# Fitting an antibody to an acyl carrier protein

How does an antibody grip a surface that is both greasy and acidic? This site on an acyl carrier protein from Sporomusaceae is largely helical, and it mixes exposed leucine, isoleucine and tryptophan with serines and carboxylates. A binder has to cover the hydrophobic groups without stranding the polar ones.

The structures and binding effects described here all come from computer prediction, with no bench measurement behind them.

Target sequence: MDVNEIEKVIRGILAERVPGLKAEDIAPQAELSSLGLDSLAFSWVLADMEEAFDIVMQGSDILHLKTLAAAVEYVAKRLQKA

Starting antibody Fv: VH: QVQLVESGGGLIQPGGSLRLSCAVSGFRVSRLPQTWVRQAPGKGLEWVSVISRGGETTYADSVVGRFTISRDNSKNTLYLQMNSLRAEDTAVYYCASAGFFSGGGLGIKYWGQGTLVTVSS VL: DIQMTQSPSTLSASVGDRVTITCRASQSIDTQLAWYQQKPGKAPKLLIYDASSLESGVPSRFSGSGSGTEFTLTISSLQPDDFATYYCQQSDEYSRITFGQGTKVDIK

The predicted pose of the binder on its target:
């Protein structure tokens, strides 16, 4: 799965969890904490990513997921190491 | 609607065993970390244990080796097996669903009503 | 383990007062701090997460601030519904959770 496909999937997951947010409107460098995710929406995003990419994430992986761009890079690296 | 319902509390003698159950509805129990938090009568909140989405378990020092957290995904139920019970384990036990906040911390959004465990002769 | 120390342990206040509760961590926890409200006979309720983010449905008179080791919960104008016990909470990278000992806010 290339980086553009990974980004598209993550954008869709984020948009689904934030009312009124369009996937195309998410700036790559915007902090995910600034997107209007409620207290558990981020946990739902993590669960959806694990399912979509068939990966297992730990609490320490949160440190890699501060922005959309960082999340895409993280997933790309995880999929290469499968 | 999310709902967590504990059961299995009661009176038990020191050294005894008890199994708490938490029926989870509104989401699949495996999708969030699940935790037990207890509160002795008139005292503050004390974390007991957590099970991660991936099934890894972590325990407070006061209960490690005696308590076991587990879940049954087919029954959508969280468990706490409590062995070698002591008087200081007397508390209301809450099951709770946790999640990672975007700042990276683990916090608790959904709480059950609590079930009382009394350990007394 | 990271210890969380709240102050004061108890305070008395009147409706309309500004109330400030402090939580100190034994080592830096960045902004990974939550605040909970608990009324007698009820489960705790999340108020603040990530040190300063207001949980959905929580009145705007509640606010949180701080980073590192020192954090505050502020109620700008205390209401009758706010008489309760408040707890801070942190988690480490291994998902171990620690609560502060609690601060009881009583009517004066």
């Amino acid at each position: 799965m290339d980086v553009n496909e990974i980004e598209k999937v993550i954008r869709g997951i984020l948009a689904e969890r934030v009312p009124g947010l369009k996937a195309e409107d998410i700036a790559p460098q915007a902090e995910l904490s600034s997107l209007g995710l409620d207290s558990l929406a981020f946990s739902w995003v993590l669960a959806d990513m694990e399912e979509a990419f068939d990966i297992v994430m730990q609490g320490s992986d949160i440190l890699h997921l501060k922005t959309l761009a960082a999340a895409v890079e993280y997933v790309a690296k995880r999929l290469q190491k499968a | 609607q999310v709902q967590l319902v504990e059961s299995g509390g009661g009176l038990i003698q020191p050294g005894g065993s008890l199994r708490l159950s938490c029926a989870v509805s509104g989401f699949r129990v495996s999708r969030l970390p699940q935790t037990w938090v207890r509160q002795a009568p008139g005292k503050g909140l004390e974390w007991v244990s957590v099970i991660s989405r991936g099934g890894e378990t972590t325990y407070a020092d006061s209960v490690v080796g005696r308590f076991t957290i587990s879940r049954d995904n087919s029954k959508n139920t969280l468990y706490l097996q409590m062995n070698s019970l002591r008087a200081e384990d007397t508390a209301v036990y809450y099951c709770a669903s946790a999640g990672f906040f975007s700042g990276g911390g683990l916090g608790i959004k959904y709480w059950g009503q609590g079930t009382l465990v009394t350990v007394s002769s | 383990d990271i210890q969380m120390t709240q102050s004061p342990s108890t305070l008395s206040a009147s409706v309309g007062d500004r109330v400030t509760i402090t939580c100190r961590a034994s080592q830096s926890i960045d902004t990974q701090l939550a605040w909970y409200q608990q009324k007698p006979g009820k489960a705790p309720k999340l108020l603040i997460y990530d040190a300063s983010s207001l949980e959905s449905g929580v009145p705007s008179r509640f606010s949180g601030s701080g980073s590192g080791t020192e954090f505050t919960l502020t109620i700008s104008s205390l209401q009758p519904d706010d008489f309760a016990t408040y707890y801070c909470q942190q988690s480490d990278e291994y998902s171990r959770i620690t609560f502060g000992q609690g601060t009881k806010v009583d009517i004066k």

H: and L: mark the antibody's heavy and light chains, each numbered sequentially, and residues without a prefix belong to the target. Each mutant is built on and compared with the current lead, the best design so far.

## H:G103D

H:G103, in CDR-H3, has no steady target contact. What happens when it becomes aspartate?

Result: The modelled interaction gets stronger, and this mutant becomes the current lead. The aspartate only grazes L63, which explains little. Replacing glycine may restrict the loop's flexibility.

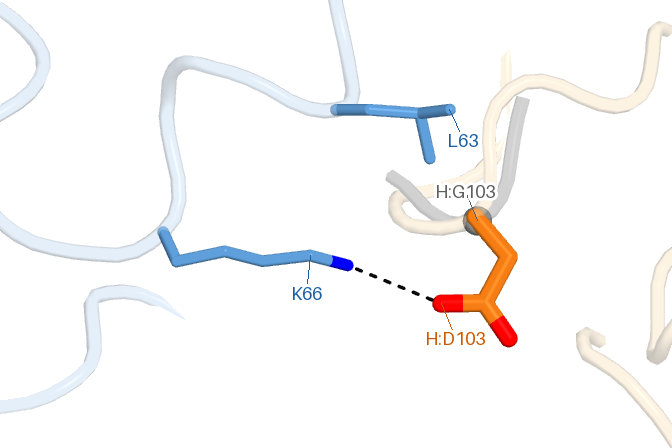
H:G103D near L63 and K66, with the old side chain in gray, the new one in orange and target residues in blue. In every panel, a dashed line is a polar contact in that particular model; only those that persist from model to model count as bonds in the text.

## H:L32I

H:L32, in CDR-H1, rests against W44. Can its isomer isoleucine do the same job?

Result: The modelled interaction is far weaker, with no reliable pose, so leucine stays. Isoleucine branches closer to the backbone, which may spoil the fit against the tryptophan or distort the loop.

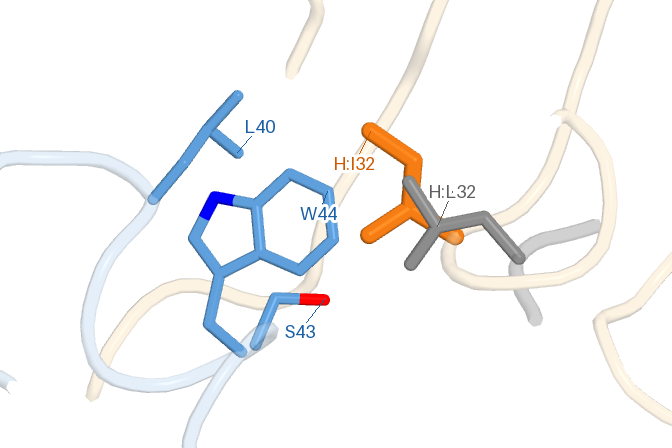
H:L32I with target residues L40, S43 and W44.

## H:F27L and H:S102D

H:F27 also lies against W44, while H:S102 in CDR-H3 touches F42. How do leucine and aspartate fare in their places?

Result: The pair greatly weakens the modelled interaction and is dropped. No dependable pose emerges. Losing a ring beside W44 or placing a charge beside F42 could each be responsible.

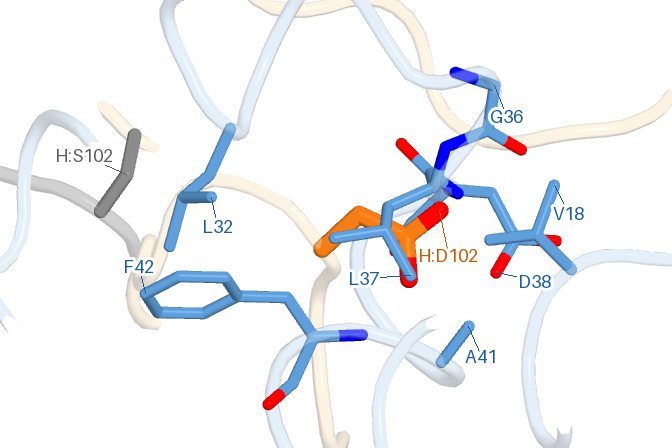
H:S102D laid onto the earlier design's pose, with nearby target residues including L37, D38 and F42.

## H:R28K and H:S30H

In CDR-H1, H:R28 forms a salt bridge with E51, and H:S30 has no lasting contact. What do lysine and histidine bring?

Result: A stronger modelled interaction makes this the current lead. Neither new residue steadily touches the target, so the gain comes despite a lost salt bridge. The contacts do not explain it, and neither substitution can take the credit alone.

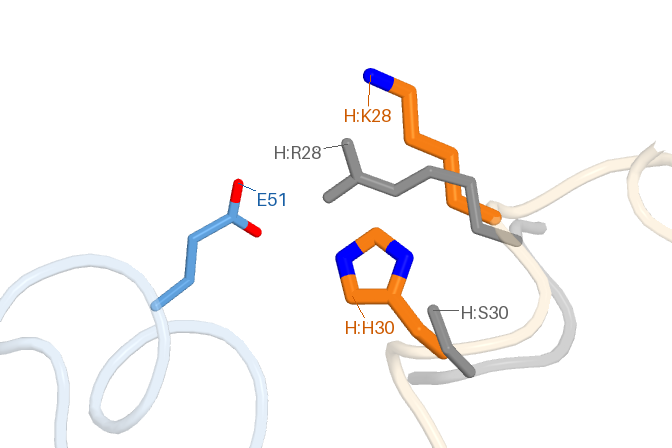
H:R28K and H:S30H with target residue E51.

## H:R53Y and H:S102Y

H:R53, in CDR-H2, lies along E50 and pairs with its charge, and H:S102 sits against F42. Do two tyrosines suit these spots?

Result: The modelled interaction becomes much weaker, the pose is uncertain, and both are discarded. Tyrosine cannot replace the salt bridge, and it may crowd F42. Both mutants that alter H:S102 do badly, but each carries another substitution.

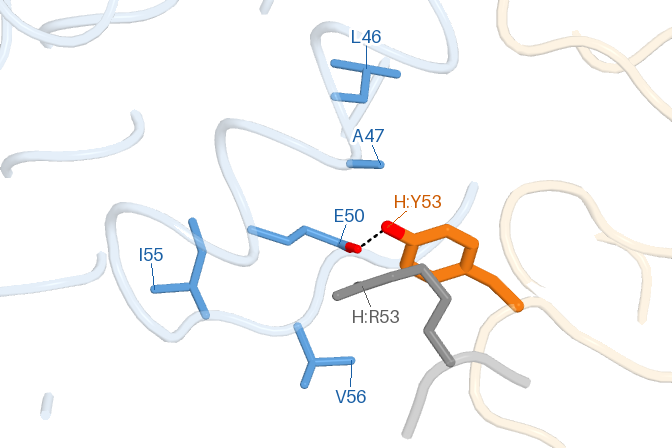
H:R53Y with target residues including A47, E50 and I55.

## H:K109I and L:S95F

H:K109, in CDR-H3, hydrogen-bonds to S43 and to the side chain and backbone of S39, and it leans on L40. L:S95, in CDR-L3, makes no steady contact. What if both turn hydrophobic?

Result: The modelled interaction is about unchanged, and the current lead stands. Isoleucine keeps only the L40 contact, while phenylalanine brushes M57 and Q58. Elsewhere, H:R53 gains a salt bridge with E51 and H:R31 loses touch with A47. Gains and losses may cancel.

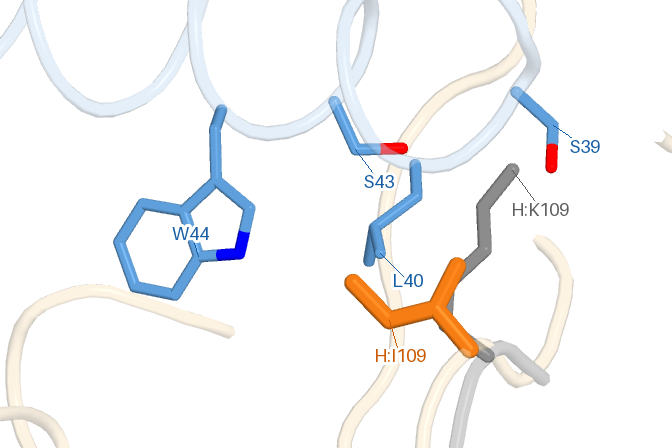
H:K109I with target residues S39, L40, S43 and W44.

## H:K28S and H:G104F

H:K28 has no persistent contact, and H:G104 in CDR-H3 just reaches G59 and I62. Can serine and phenylalanine make more of these positions?

Result: Together they leave the modelled interaction far weaker, without a trustworthy pose, and neither is kept. A ring may not fit where glycine approaches the target, though this pair cannot isolate the cause.

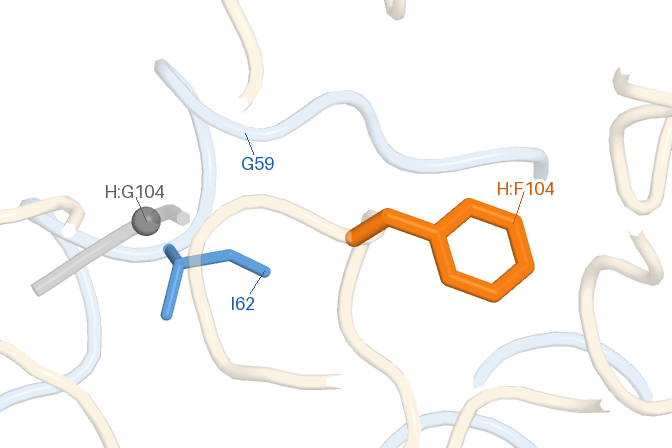
H:G104F laid onto the earlier design's pose, with G59 and I62.

## L:Y49H

The framework residue L:Y49 presses on S39. Will the smaller ring of histidine serve?

Result: The modelled interaction weakens sharply, so tyrosine remains. Histidine still touches S39, leaving the loss unexplained by contacts. The larger ring may fill the space better or support neighbouring loops.

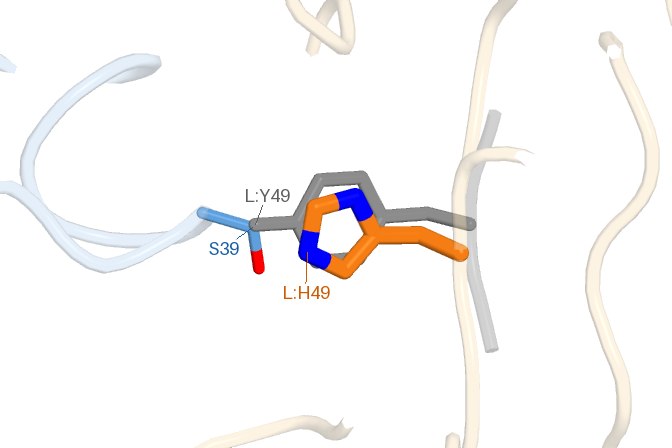
L:Y49H with target residue S39.

## H:G104N

H:G104 lightly touches G59 and I62. How does the small, polar asparagine do here?

Result: Glycine stays, because the modelled interaction gets much weaker and no convincing pose is found. Taken with the phenylalanine mutant, this suggests that the position lacks room for a side chain or needs a backbone shape that favors glycine.

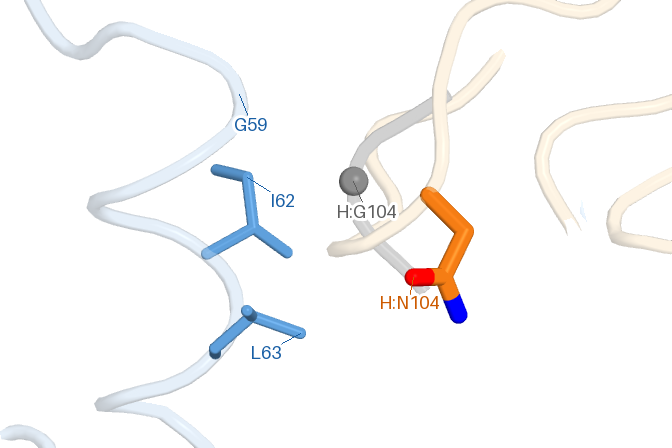
H:G104N laid onto the earlier design's pose, with G59, I62 and L63.

## H:F100N

H:F100, in CDR-H3, packs against Q58, G59 and I62 and makes a backbone hydrogen bond with S43. Can asparagine stand in?

Result: The modelled interaction is far weaker, the pose cannot be trusted, and the substitution is rejected. A short amide probably cannot cover the surface that the ring does.

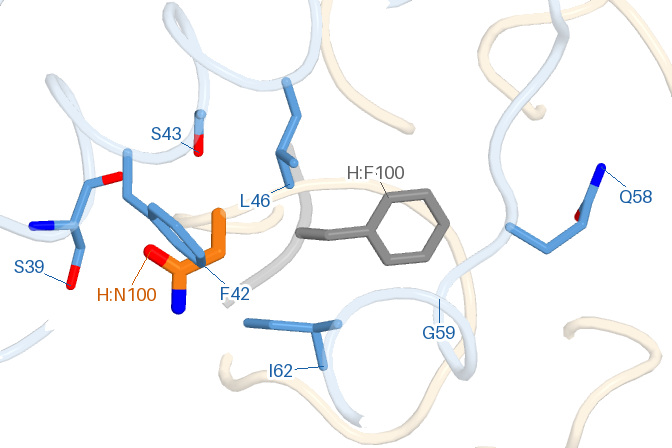
H:F100N with target residues including S43, Q58, G59 and I62.

## H:K109H

H:K109 touches L40 and hydrogen-bonds to S39 and S43. What does histidine do among these residues?

Result: The modelled interaction strengthens, and this mutant takes over as the current lead. Histidine packs against S39, L40 and S43, keeping the hydrogen bond to S43 while giving up those to S39. A compact polar ring may suit this mixed patch better than lysine, or than isoleucine, which reached only L40 in its double mutant.

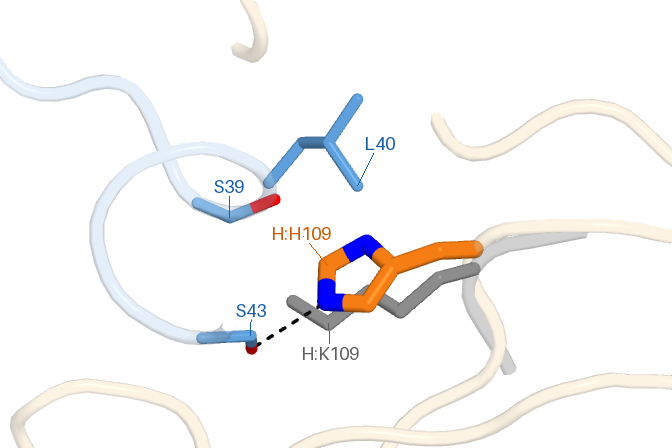
H:K109H with target residues S39, L40 and S43.

## H:G107L

H:G107 is another CDR-H3 glycine with no steady contact. What does a leucine there change?

Result: The modelled interaction holds roughly level, so leucine is not adopted. It skims S39, while H:F101 gains contact with F42 and L:S56 gains a hydrogen bond to D38. Extra contacts evidently need not bring a predicted benefit.

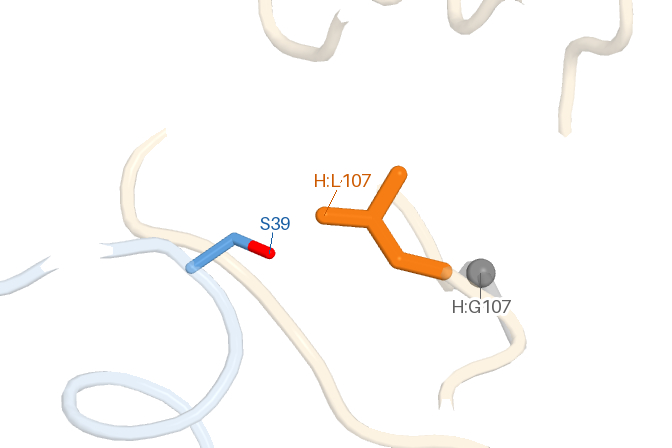
H:G107L with target residue S39.

## H:E56V

H:E56, in CDR-H2, makes glancing contact with Q58. Does swapping its charge for valine matter?

Result: There is little change in the modelled interaction, and the current lead is retained. Valine makes no steady contact, suggesting that this position is peripheral.

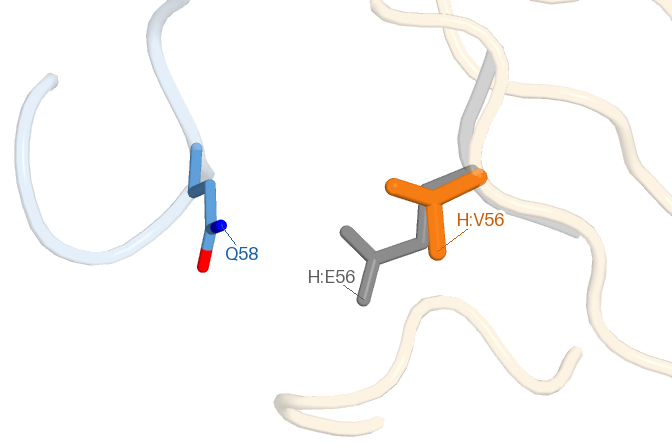
H:E56V with target residue Q58.

## H:F100I

The ring of H:F100 covers Q58, G59 and I62. Can isoleucine, hydrophobic but branched, fill that role?

Result: The modelled interaction comes out much weaker, and phenylalanine is kept. Isoleucine preserves the backbone hydrogen bond with S43 and touches L46, Q58 and I62, but loses G59. Hydrophobicity alone seems insufficient, perhaps because a flat face fits better against glycine.

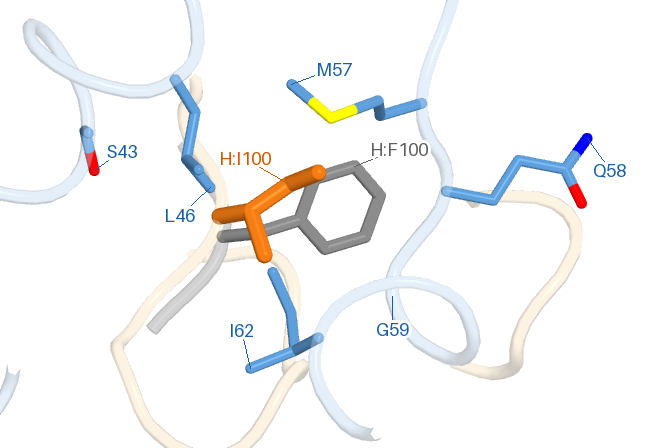
H:F100I with target residues including L46, Q58, G59 and I62.

## H:F100Y

Tyrosine adds a hydroxyl to the H:F100 ring that meets Q58, G59 and I62. How does the site respond?

Result: The modelled interaction stays much the same, as does the current lead. Tyrosine reproduces the packing and the backbone hydrogen bond with S43. Set beside asparagine and isoleucine, it points to the aromatic ring as the feature that matters.

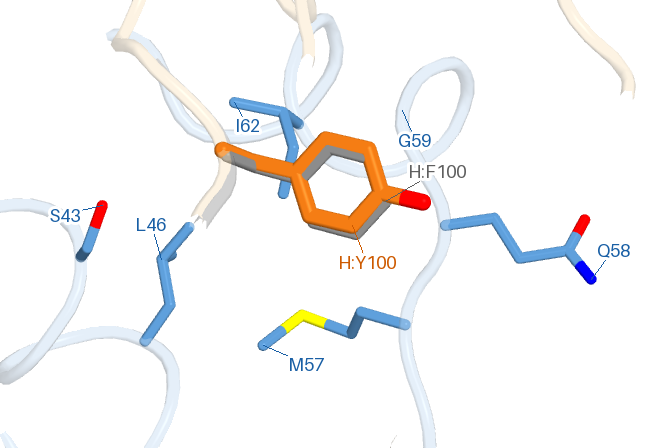
H:F100Y with target residues including S43, Q58, G59 and I62.

## The resulting design

The best design carries H:R28K, H:S30H, H:G103D and H:K109H. Its modelled interaction is far stronger than that of the starting antibody, and its interface is predicted with confidence.

Final sequence: VH: QVQLVESGGGLIQPGGSLRLSCAVSGFKVHRLPQTWVRQAPGKGLEWVSVISRGGETTYADSVVGRFTISRDNSKNTLYLQMNSLRAEDTAVYYCASAGFFSDGGLGIHYWGQGTLVTVSS VL: DIQMTQSPSTLSASVGDRVTITCRASQSIDTQLAWYQQKPGKAPKLLIYDASSLESGVPSRFSGSGSGTEFTLTISSLQPDDFATYYCQQSDEYSRITFGQGTKVDIK

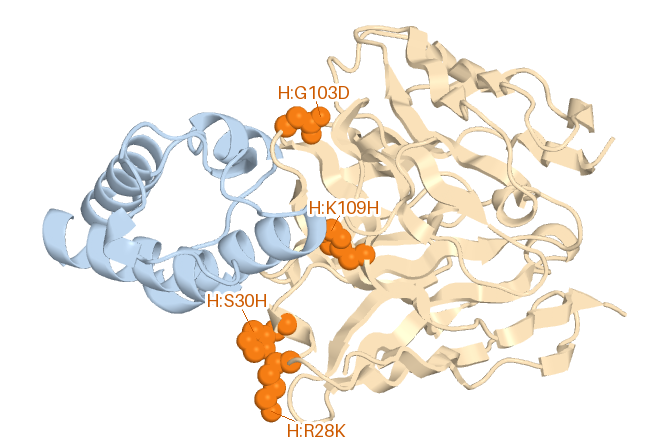
The whole final complex, with the target in pale blue, the binder in pale orange and side chains that differ from the start as orange spheres.

## What this target wants from a binder

The predictions favor shape-matched hydrophobic packing: an aromatic ring at H:100 over Q58, G59 and I62, and leucine at H:32 beside W44, which H:F27 also covers. Around S39, L40 and S43, they favor rings with polar groups, namely histidine at H:109 and tyrosine at L:49. H:F101, H:Y110 and L:E55 also contact this patch, but were never varied.

In the final model, arginines meet the acidic residues, with H:R31 pairing with D48 and E51 and H:R53 with E50 and E51. Neither was tested alone, and not every salt bridge is needed, since the one from H:R28 proved dispensable.

The predictions also favor aspartate at H:103, the H:K28 and H:H30 pair, and glycine at H:104. Keeping serine at H:102 is prudent, though that evidence comes only from double mutants. They argue against non-aromatic residues at H:100, added bulk at H:104, and the seemingly mild swaps H:L32I and L:Y49H.